Client: How does an antibody grip a surface where oily and aromatic side chains lie among acidic ones? That is the problem posed by this helix-turn-helix protein from Alphaproteobacteria.

The target is: MAEQLDLKPWDATEFLDSEEMISEYLAVAFEEGDAEEIRIALNNVARARGMSDLQKETGLSRSALYKALGEGGNPTLDTLLAIVKALGVKMSVVG

The starting antibody Fv is: VH: QVQLVQSGAEVKKPGSSVKVSCKASGGLFLLHAIHWVRQAPGQGLEWIGRIIAYNGNTNYNQKFKGRATITADKSTSTAYMELSSLRSEDTAVYYCARNSLLQPPGFDYWGQGTLVTVSS VL: QIQLTQSPSSLSASVGDRVTITCSASSSVSNIYWYQQKPGKAPKAWIYYTSNLQSGVPSRFSGSGSGTDYTLTISSLQPEDFATYYCQQRSSTTSTFGGGTKVEIK

In silico complex, binder last:
């Protein structure tokens, strides 16, 4: 194994290595996070799953995905729902 | 305003165990890793291990593997570090620190420290 | 496990002096983190990802380096900069700290 350690310790891709872990992570982000924190969490999950997989599932361009999830992004509701669906996560409301 | 509040100082005998708590407030507990770091009197910082709060995954400094156990209680936003088979060289201030799972890494907040004294 | 060697272990300097602290890794690392600790207090995050200042850190502080050799520099030392500074490397599974550099104001 390489001794070179770059961004791995706190790169979400290491910790988001199963559908269960991704689902739990996003659930916490949606429950406790503000819009910016939710965007960051979605971006981390998108990087863990792979942008090309997300492009295929959403039908969005790579540029559109980076604009939606990248720094300063504010996706439309349609774009958000497409991304959430493509990530294999279901949203529900608890009152 | 994020705070990490640790349990109070302890005096222990060699061979016993200690369990230090670290309660987080004002932050997204489940979206953080909680790290444990100790500092013996007059010495530098030594990393013990960490737990990822939302899933309970742990990693330990090999020096402490088998003696240290790090756990977290999601319902109280509290992490624990238990160190067993205590020796005099385990006398130190024990700190918890957090690291975001959302943002670039760094131990952005630290607890106040817990002095553990091991003496016969 | 990667060893971090800080140099010097201590120094004394006057207010206004430029101070440089080094952190040398036993093998190449991607980034170094820096912490400030005052006596009797917990460490504070100071610099992350080698060169980024934490919020509230005065601009007289800077960090640089790559590979095995990293530095923290204080461009004009102030009385409140009296502290011990620690470097840290972090891997996906472990972390290590340097031995610390104590900065004393003459």
């Amino acid at each position: 194994m390489a001794e070179q350690l770059d961004l791995k310790p706190w790169d979400a891709t290491e910790f988001l290595d199963s559908e269960e872990m991704i689902s739990e992570y996003l659930a916490v982000a949606f429950e406790e996070g503000d819009a910016e924190e939710i965007r960051i969490a979605l971006n981390n999950v998108a990087r863990a799953r792979g942008m090309s997989d997300l492009q295929k599932e959403t039908g969005l361009s790579r540029s559109a995905l980076y604009k939606a999830l990248g720094e300063g992004g504010n996706p439309t509701l349609d774009t958000l729902l497409a991304i959430v669906k493509a990530l294999g996560v279901k949203m529900s409301v608890v009152g | 305003q994020v705070q990490l509040v640790q349990s109070g100082a302890e005096v222990k005998k060699p061979g016993s165990s200690v369990k230090v708590s670290c309660k987080a407030s004002g932050g997204l507990f489940l979206l953080h890793a909680i790290h444990w770091v100790r500092q013996a009197p007059g010495q530098g910082l030594e990393w013990i291990g960490r737990i990822i709060a939302y899933n309970g995954n742990t990693n330990y400094n090999q020096k402490f593997k088998g003696r240290a156990t790090i756990t977290a209680d999601k319902s109280t936003s509290t992490a624990y570090m238990e160190l067993s088979s205590l020796r005099s060289e385990d006398t130190a201030v024990y700190y918890c620190a957090r690291n975001s799972l959302l943002q670039p890494p760094g131990f952005d907040y630290w607890g106040q420290g817990t002095l553990v004294t091991v003496s016969s | 496990q990667i060893q971090l060697t800080q140099s010097p272990s201590s120094l004394s300097a006057s207010v206004g002096d430029r101070v440089t602290i080094t952190c040398s890794a036993s093998s190449s690392v991607s980034n170094i983190y820096w912490y400030q600790q005052k006596p009797g207090k917990a460490p504070k995050a100071w610099i992350y990802y080698t060169s980024n200042l934490q919020s509230g850190v005065p601009s007289r502080f800077s960090g640089s380096g790559s590979g095995t050799d990293y530095t923290l520099t204080i461009s004009s030392l102030q009385p409140e900069d009296f502290a011990t500074y620690y470097c840290q490397q972090r891997s996906s599974t472990t972390s290590t700290f340097g031995g610390g550099t104590k900065v004393e104001i003459k």

Consultant: The complexes are modelled, so every structure and outcome is a prediction, not a measurement. HC and LC mark the binder's heavy and light chains, and residues without a prefix are the target's. Numbering runs sequentially along each chain, without an antibody scheme. Each step is compared with the parent, the best design so far.

Client: Take HC Y54F first. This CDR-H2 tyrosine lies against M21, E24 and Y25 and hydrogen-bonds to the F15 backbone. What happens without its hydroxyl?

Consultant: Predicted affinity rises sharply, and this becomes the parent. The ring keeps its packing partners and adds V28. The pose shifts: HC N55 hydrogen-bonds to E24, the HC L102 backbone bonds to N44, and LC Y49 meets W10 as HC N99 leaves it. Shedding the hydroxyl probably lets the ring settle better into a largely nonpolar patch.

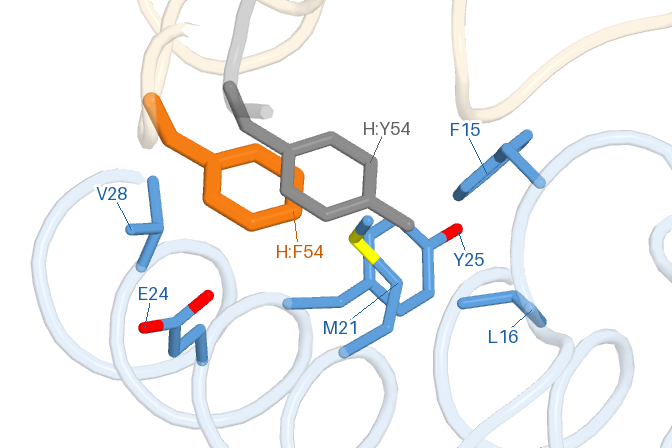
HC Y54F near F15, M21, E24, Y25 and V28, with the old side chain gray, the new one orange and target residues blue. Throughout, dashed lines are the polar contacts of just the one model drawn; the discussion ignores those that don't recur across predictions.

Client: What about LC S30T? In this parent, the CDR-L1 serine only grazes K8.

Consultant: Computed binding is about level, so the serine stays. Threonine finds no lasting contact, suggesting that this position contributes little.

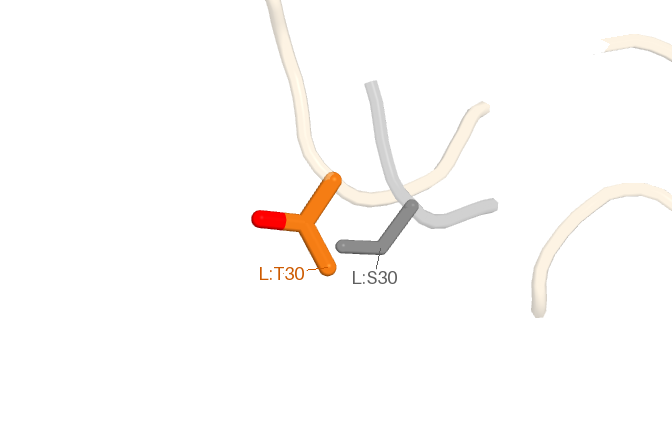
LC S30T, with no target residue near enough to draw.

Client: Next is HC A33L + LC R90L + LC S92W. The CDR-H1 alanine has no stable contact, while in CDR-L3 the arginine skims E14 and the serine rests on it.

Consultant: Computed binding goes down, and none is kept. The tryptophan covers W10, E14 and F15, and both leucines brush W10. However, the binder shifts, losing the hydrogen bonds from HC N55 to E24 and HC L102 to N44. Those losses may outweigh the new packing, though no single substitution can be blamed.

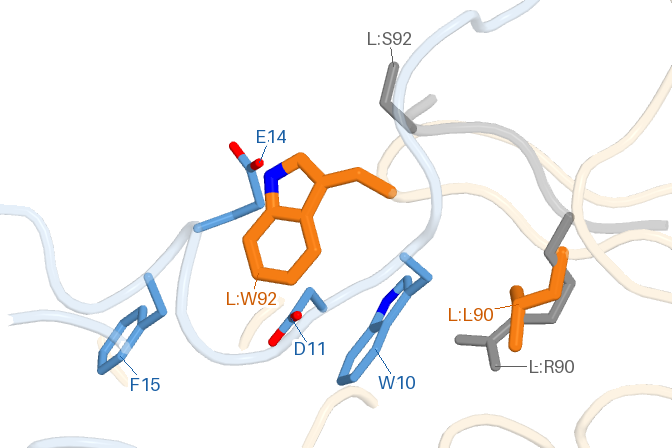
LC S92W + LC R90L near W10, E14 and F15, with the old binder laid onto the new pose.

Client: And HC L28K + HC Q103T + HC P104G? The CDR-H1 leucine leans on E32, and the two CDR-H3 residues just reach W10.

Consultant: Predicted affinity rises, and all three carry forward into the new parent. The lysine still lies along E32, hydrogen-bonds to its backbone and forms a salt bridge with E37. HC L31 also gains E32, while the threonine and glycine touch the target only lightly. A positive charge beside acidic residues is a plausible explanation, but its effect is not isolated.

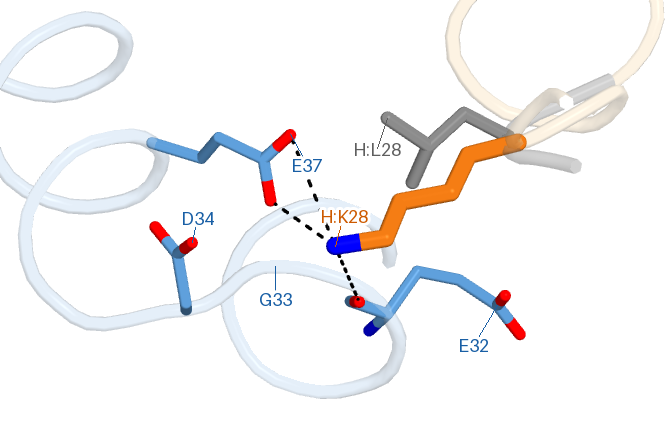
HC L28K beside E32, G33, D34 and E37.

Client: How does HC I52L + HC N55F + HC L101Y fare? In CDR-H2, the isoleucine contacts F15 and M21, and the asparagine bonds to E24. The CDR-H3 leucine sits on F15, its backbone hydrogen-bonded to Y25.

Consultant: Predicted affinity falls steeply, so the parent stands. The phenylalanine reaches F15, M21 and Y25 but cannot replace the bond to E24. In the shifted pose, HC L52 keeps only F15, and the tyrosine meets Y25 without the backbone bond. The larger rings may displace the loops from their polar partners.

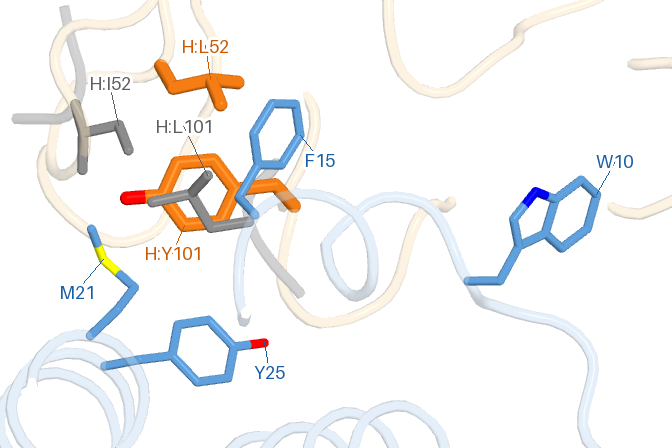
HC L101Y + HC I52L among W10, F15, M21 and Y25.

Client: Consider HC L31H + HC S100I + HC L102F. HC L31 covers V28, A29 and E32, and the serine grazes W10. HC L102, in CDR-H3, nestles against helical residues E37, I40 and A41, with backbone bonds to W10 and N44.

Consultant: Computed binding goes down a long way, and the set is dropped. Histidine bonds to the V28 backbone but loses A29, and isoleucine has no steady partner. Phenylalanine gains Y25 and A29, giving up I40 and the W10 bond as the pose moves. Altering both leucines probably disturbs a close nonpolar fit.

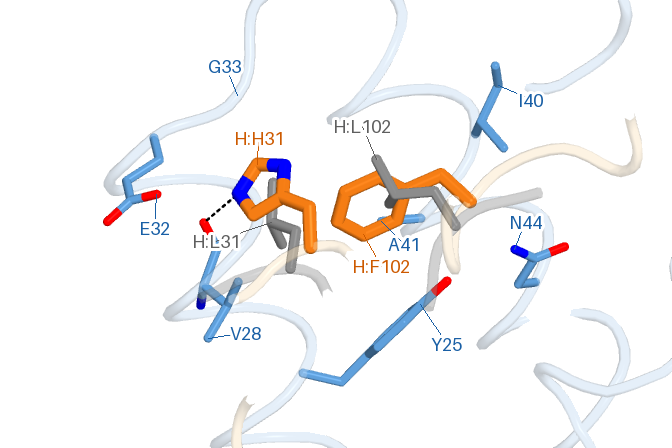
HC L102F + HC L31H near Y25, V28, E32, I40, A41 and N44.

Client: What does HC L102R do alone, given that the leucine touches acidic E37 as well as I40 and A41?

Consultant: It brings a large fall in predicted affinity and is not kept. No reliable pose emerges, so its contacts are unknown. Burying a long, charged side chain here may cost more than E37 could repay.

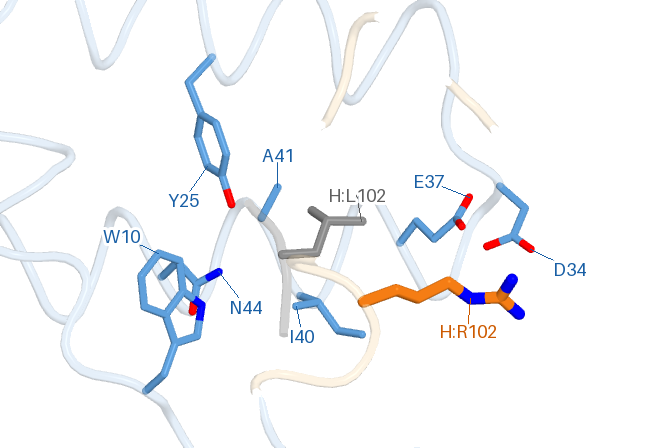
HC L102R laid onto the parent's pose, near Y25, E37, I40, A41 and N44.

Client: And HC L102W, putting a ring against that same stretch of helix?

Consultant: Computed binding again goes down heavily, so leucine stays. Tryptophan retains E37, I40 and the N44 bond, but loses A41 and the W10 bond. LC Y49 also loses its bond to W10. The ring seems too bulky for this spot.

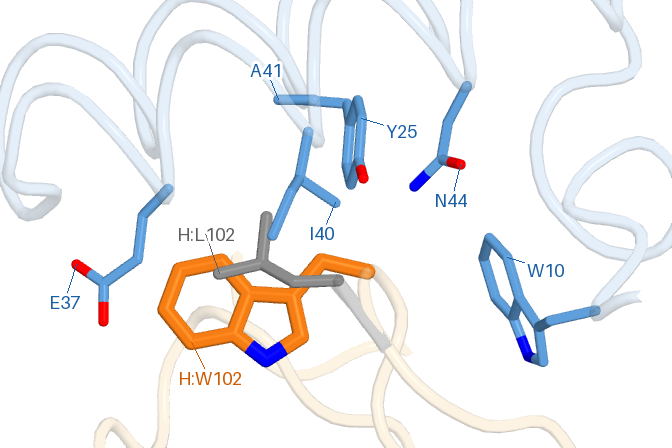
HC L102W among W10, Y25, E37, I40, A41 and N44.

Client: Then comes HC N55L + HC L101I + LC S30M. The asparagine bonds to E24, the leucine engages F15 and Y25, and the serine now has no regular contact.

Consultant: Predicted affinity falls far below the parent's, and none carries forward. HC L55 trades the E24 bond for packing against F15 and M21, isoleucine holds Y25 but loses F15, and methionine reaches P9. Elsewhere, HC F54 loses M21 and HC L102 loses I40. The added contacts apparently cannot make up for the disrupted ones.

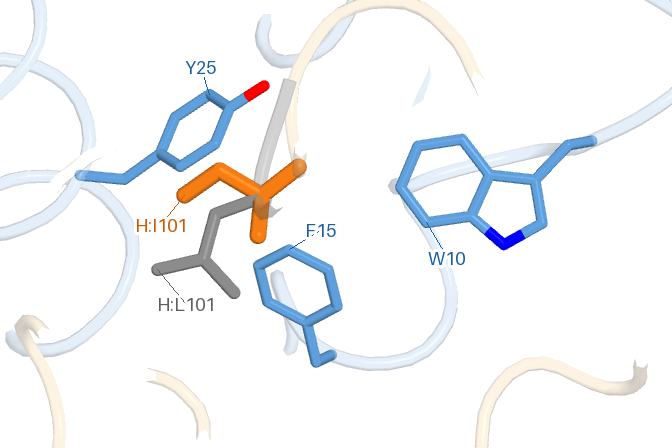
HC L101I beside W10, F15 and Y25.

Client: Does HC T103R matter? The threonine makes only glancing contact with W10 and I40.

Consultant: Predicted affinity hardly moves, and the parent is retained. Arginine brushes those residues plus E36 and E37, without a salt bridge. Merely placing a positive charge near acids seems insufficient.

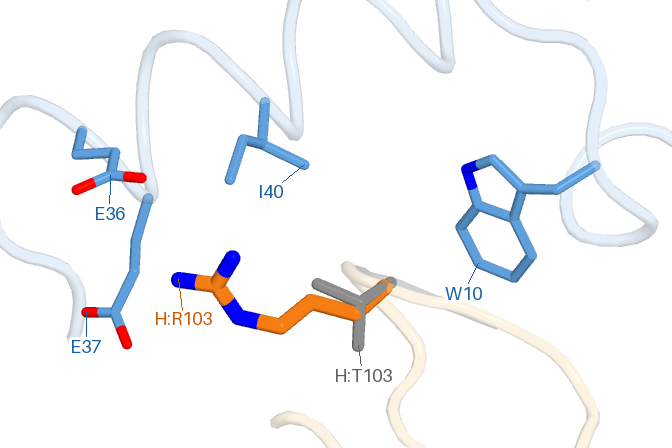
HC T103R near W10, E36, E37 and I40.

Client: What of HC L102I, an isomer of the leucine lying against E37, I40 and A41?

Consultant: Computed binding holds roughly steady, and the parent keeps leucine. Isoleucine contacts Y25, E37 and I40 and preserves the N44 bond, though A41 and the W10 bond go. Tryptophan loses those too, so these losses alone do not explain the outcomes. Modest size and aliphatic character are likelier to be what counts.

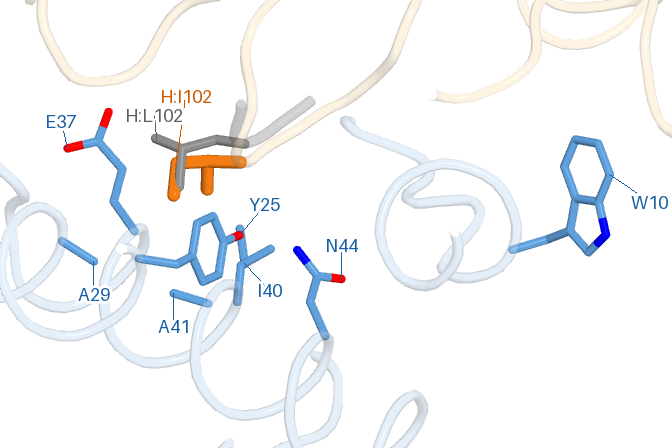
HC L102I among Y25, E37, I40, A41 and N44.

Client: How about HC L102W + HC T103F + LC R90N? The leucine sits against that helix, the threonine skims W10 and I40, and the arginine grazes E14.

Consultant: Computed binding goes down sharply, leaving the parent in place. Tryptophan touches E37 and I40 with neither backbone bond, phenylalanine finds no firm contact, and asparagine brushes K8, P9 and W10. The pose shifts, and HC N55 loses E24. Given its result alone, HC L102W could account for the fall.

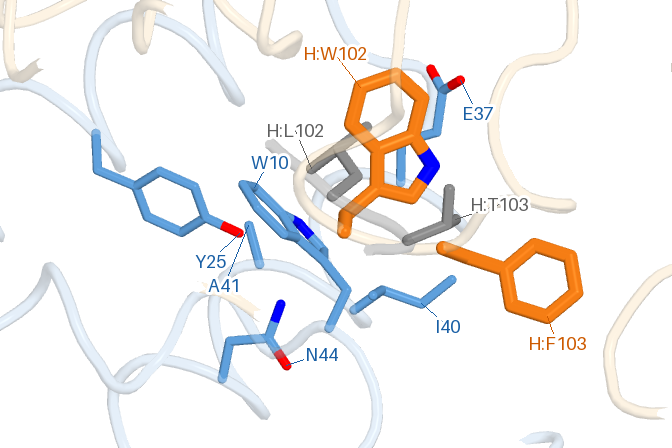
HC L102W + HC T103F near W10, Y25, E37, I40 and N44.

Client: Another step is HC L30P + HC L31S + LC S92D. Both CDR-H1 leucines cover V28 and E32, with HC L31 also on A29. The serine rests on E14 and bonds to it through its own backbone.

Consultant: The fall in predicted affinity is large, and the variant is set aside. Without a dependable pose, any reason is tentative. Proline may distort the loop, serine removes nonpolar surface, and aspartate could repel E14.

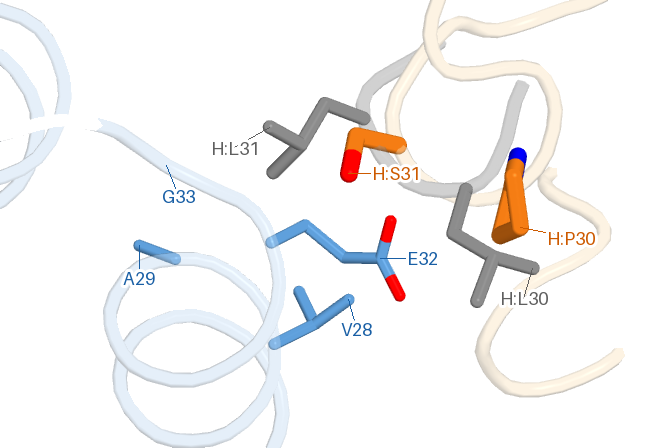
HC L31S + HC L30P laid onto the parent's pose, near V28, A29, E32 and G33.

Client: What follows from HC L101K alone, replacing the leucine that sits on F15 and bonds to Y25?

Consultant: Computed binding goes down greatly, so leucine remains. Here too, the pose is too uncertain to read. A charge is probably poorly accommodated beside those aromatic rings.

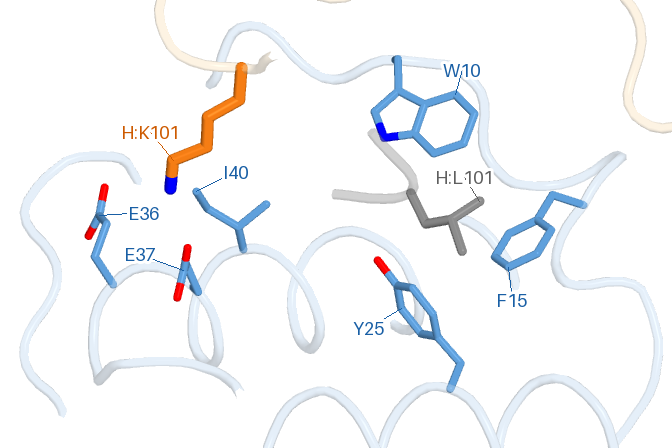
HC L101K laid onto the parent's pose, near W10, F15 and Y25.

Client: And HC L101F + LC N52Y + LC R90K? That replaces the same leucine on F15, a CDR-L2 asparagine with no settled contact, and the arginine skimming E14.

Consultant: Predicted affinity falls by a wide margin, and the parent stays. Phenylalanine contacts A12, F15 and Y25, with backbone bonds to Y25 and N44. Tyrosine grazes K8, and lysine forms a salt bridge with D11. These gains do not explain the result, though the lost bonds from HC K28 to E32 and HC L102 to N44 may contribute.

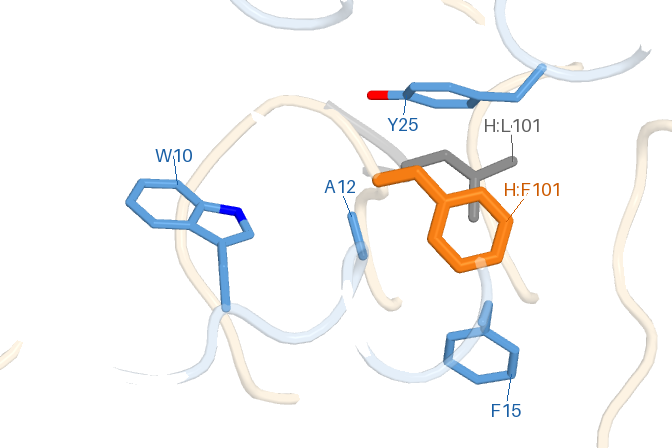
HC L101F beside W10, A12, F15 and Y25.

Client: Which design ranks highest overall?

Consultant: The one carrying HC L28K + HC Y54F + HC Q103T + HC P104G. Its predicted affinity is far above the start's, and its interface is modelled with confidence.

Its sequence is: VH: QVQLVQSGAEVKKPGSSVKVSCKASGGKFLLHAIHWVRQAPGQGLEWIGRIIAFNGNTNYNQKFKGRATITADKSTSTAYMELSSLRSEDTAVYYCARNSLLTGPGFDYWGQGTLVTVSS VL: QIQLTQSPSSLSASVGDRVTITCSASSSVSNIYWYQQKPGKAPKAWIYYTSNLQSGVPSRFSGSGSGTDYTLTISSLQPEDFATYYCQQRSSTTSTFGGGTKVEIK

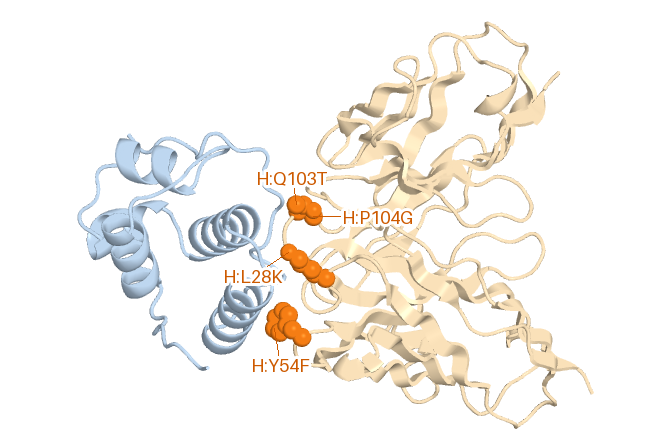
The whole final complex, with the target pale blue, the binder pale orange and side chains that differ from the start as orange spheres.

Client: So what does this target want from a binder?

Consultant: The predictions favor closely fitted nonpolar side chains supported by polar contacts. That means phenylalanine at HC 54 against F15, M21, Y25 and V28, leucine at HC 101 on F15, and leucine or isoleucine at HC 102 against E37 and I40.

Less certainly, since they change only in combinations, the predictions favor leucines at HC 30 and HC 31 over V28, lysine at HC 28 for E32 and E37, asparagine at HC 55 for E24, and serine at LC 92 beside E14. HC P105 and LC Y49 cover W10 but are never varied.

The predictions argue against a hydroxyl on the HC 54 ring, positive charge at HC 101 or HC 102, tryptophan at HC 102, and probably other aromatic rings at either position. Extra contacts seem to offer little when they displace the existing fit.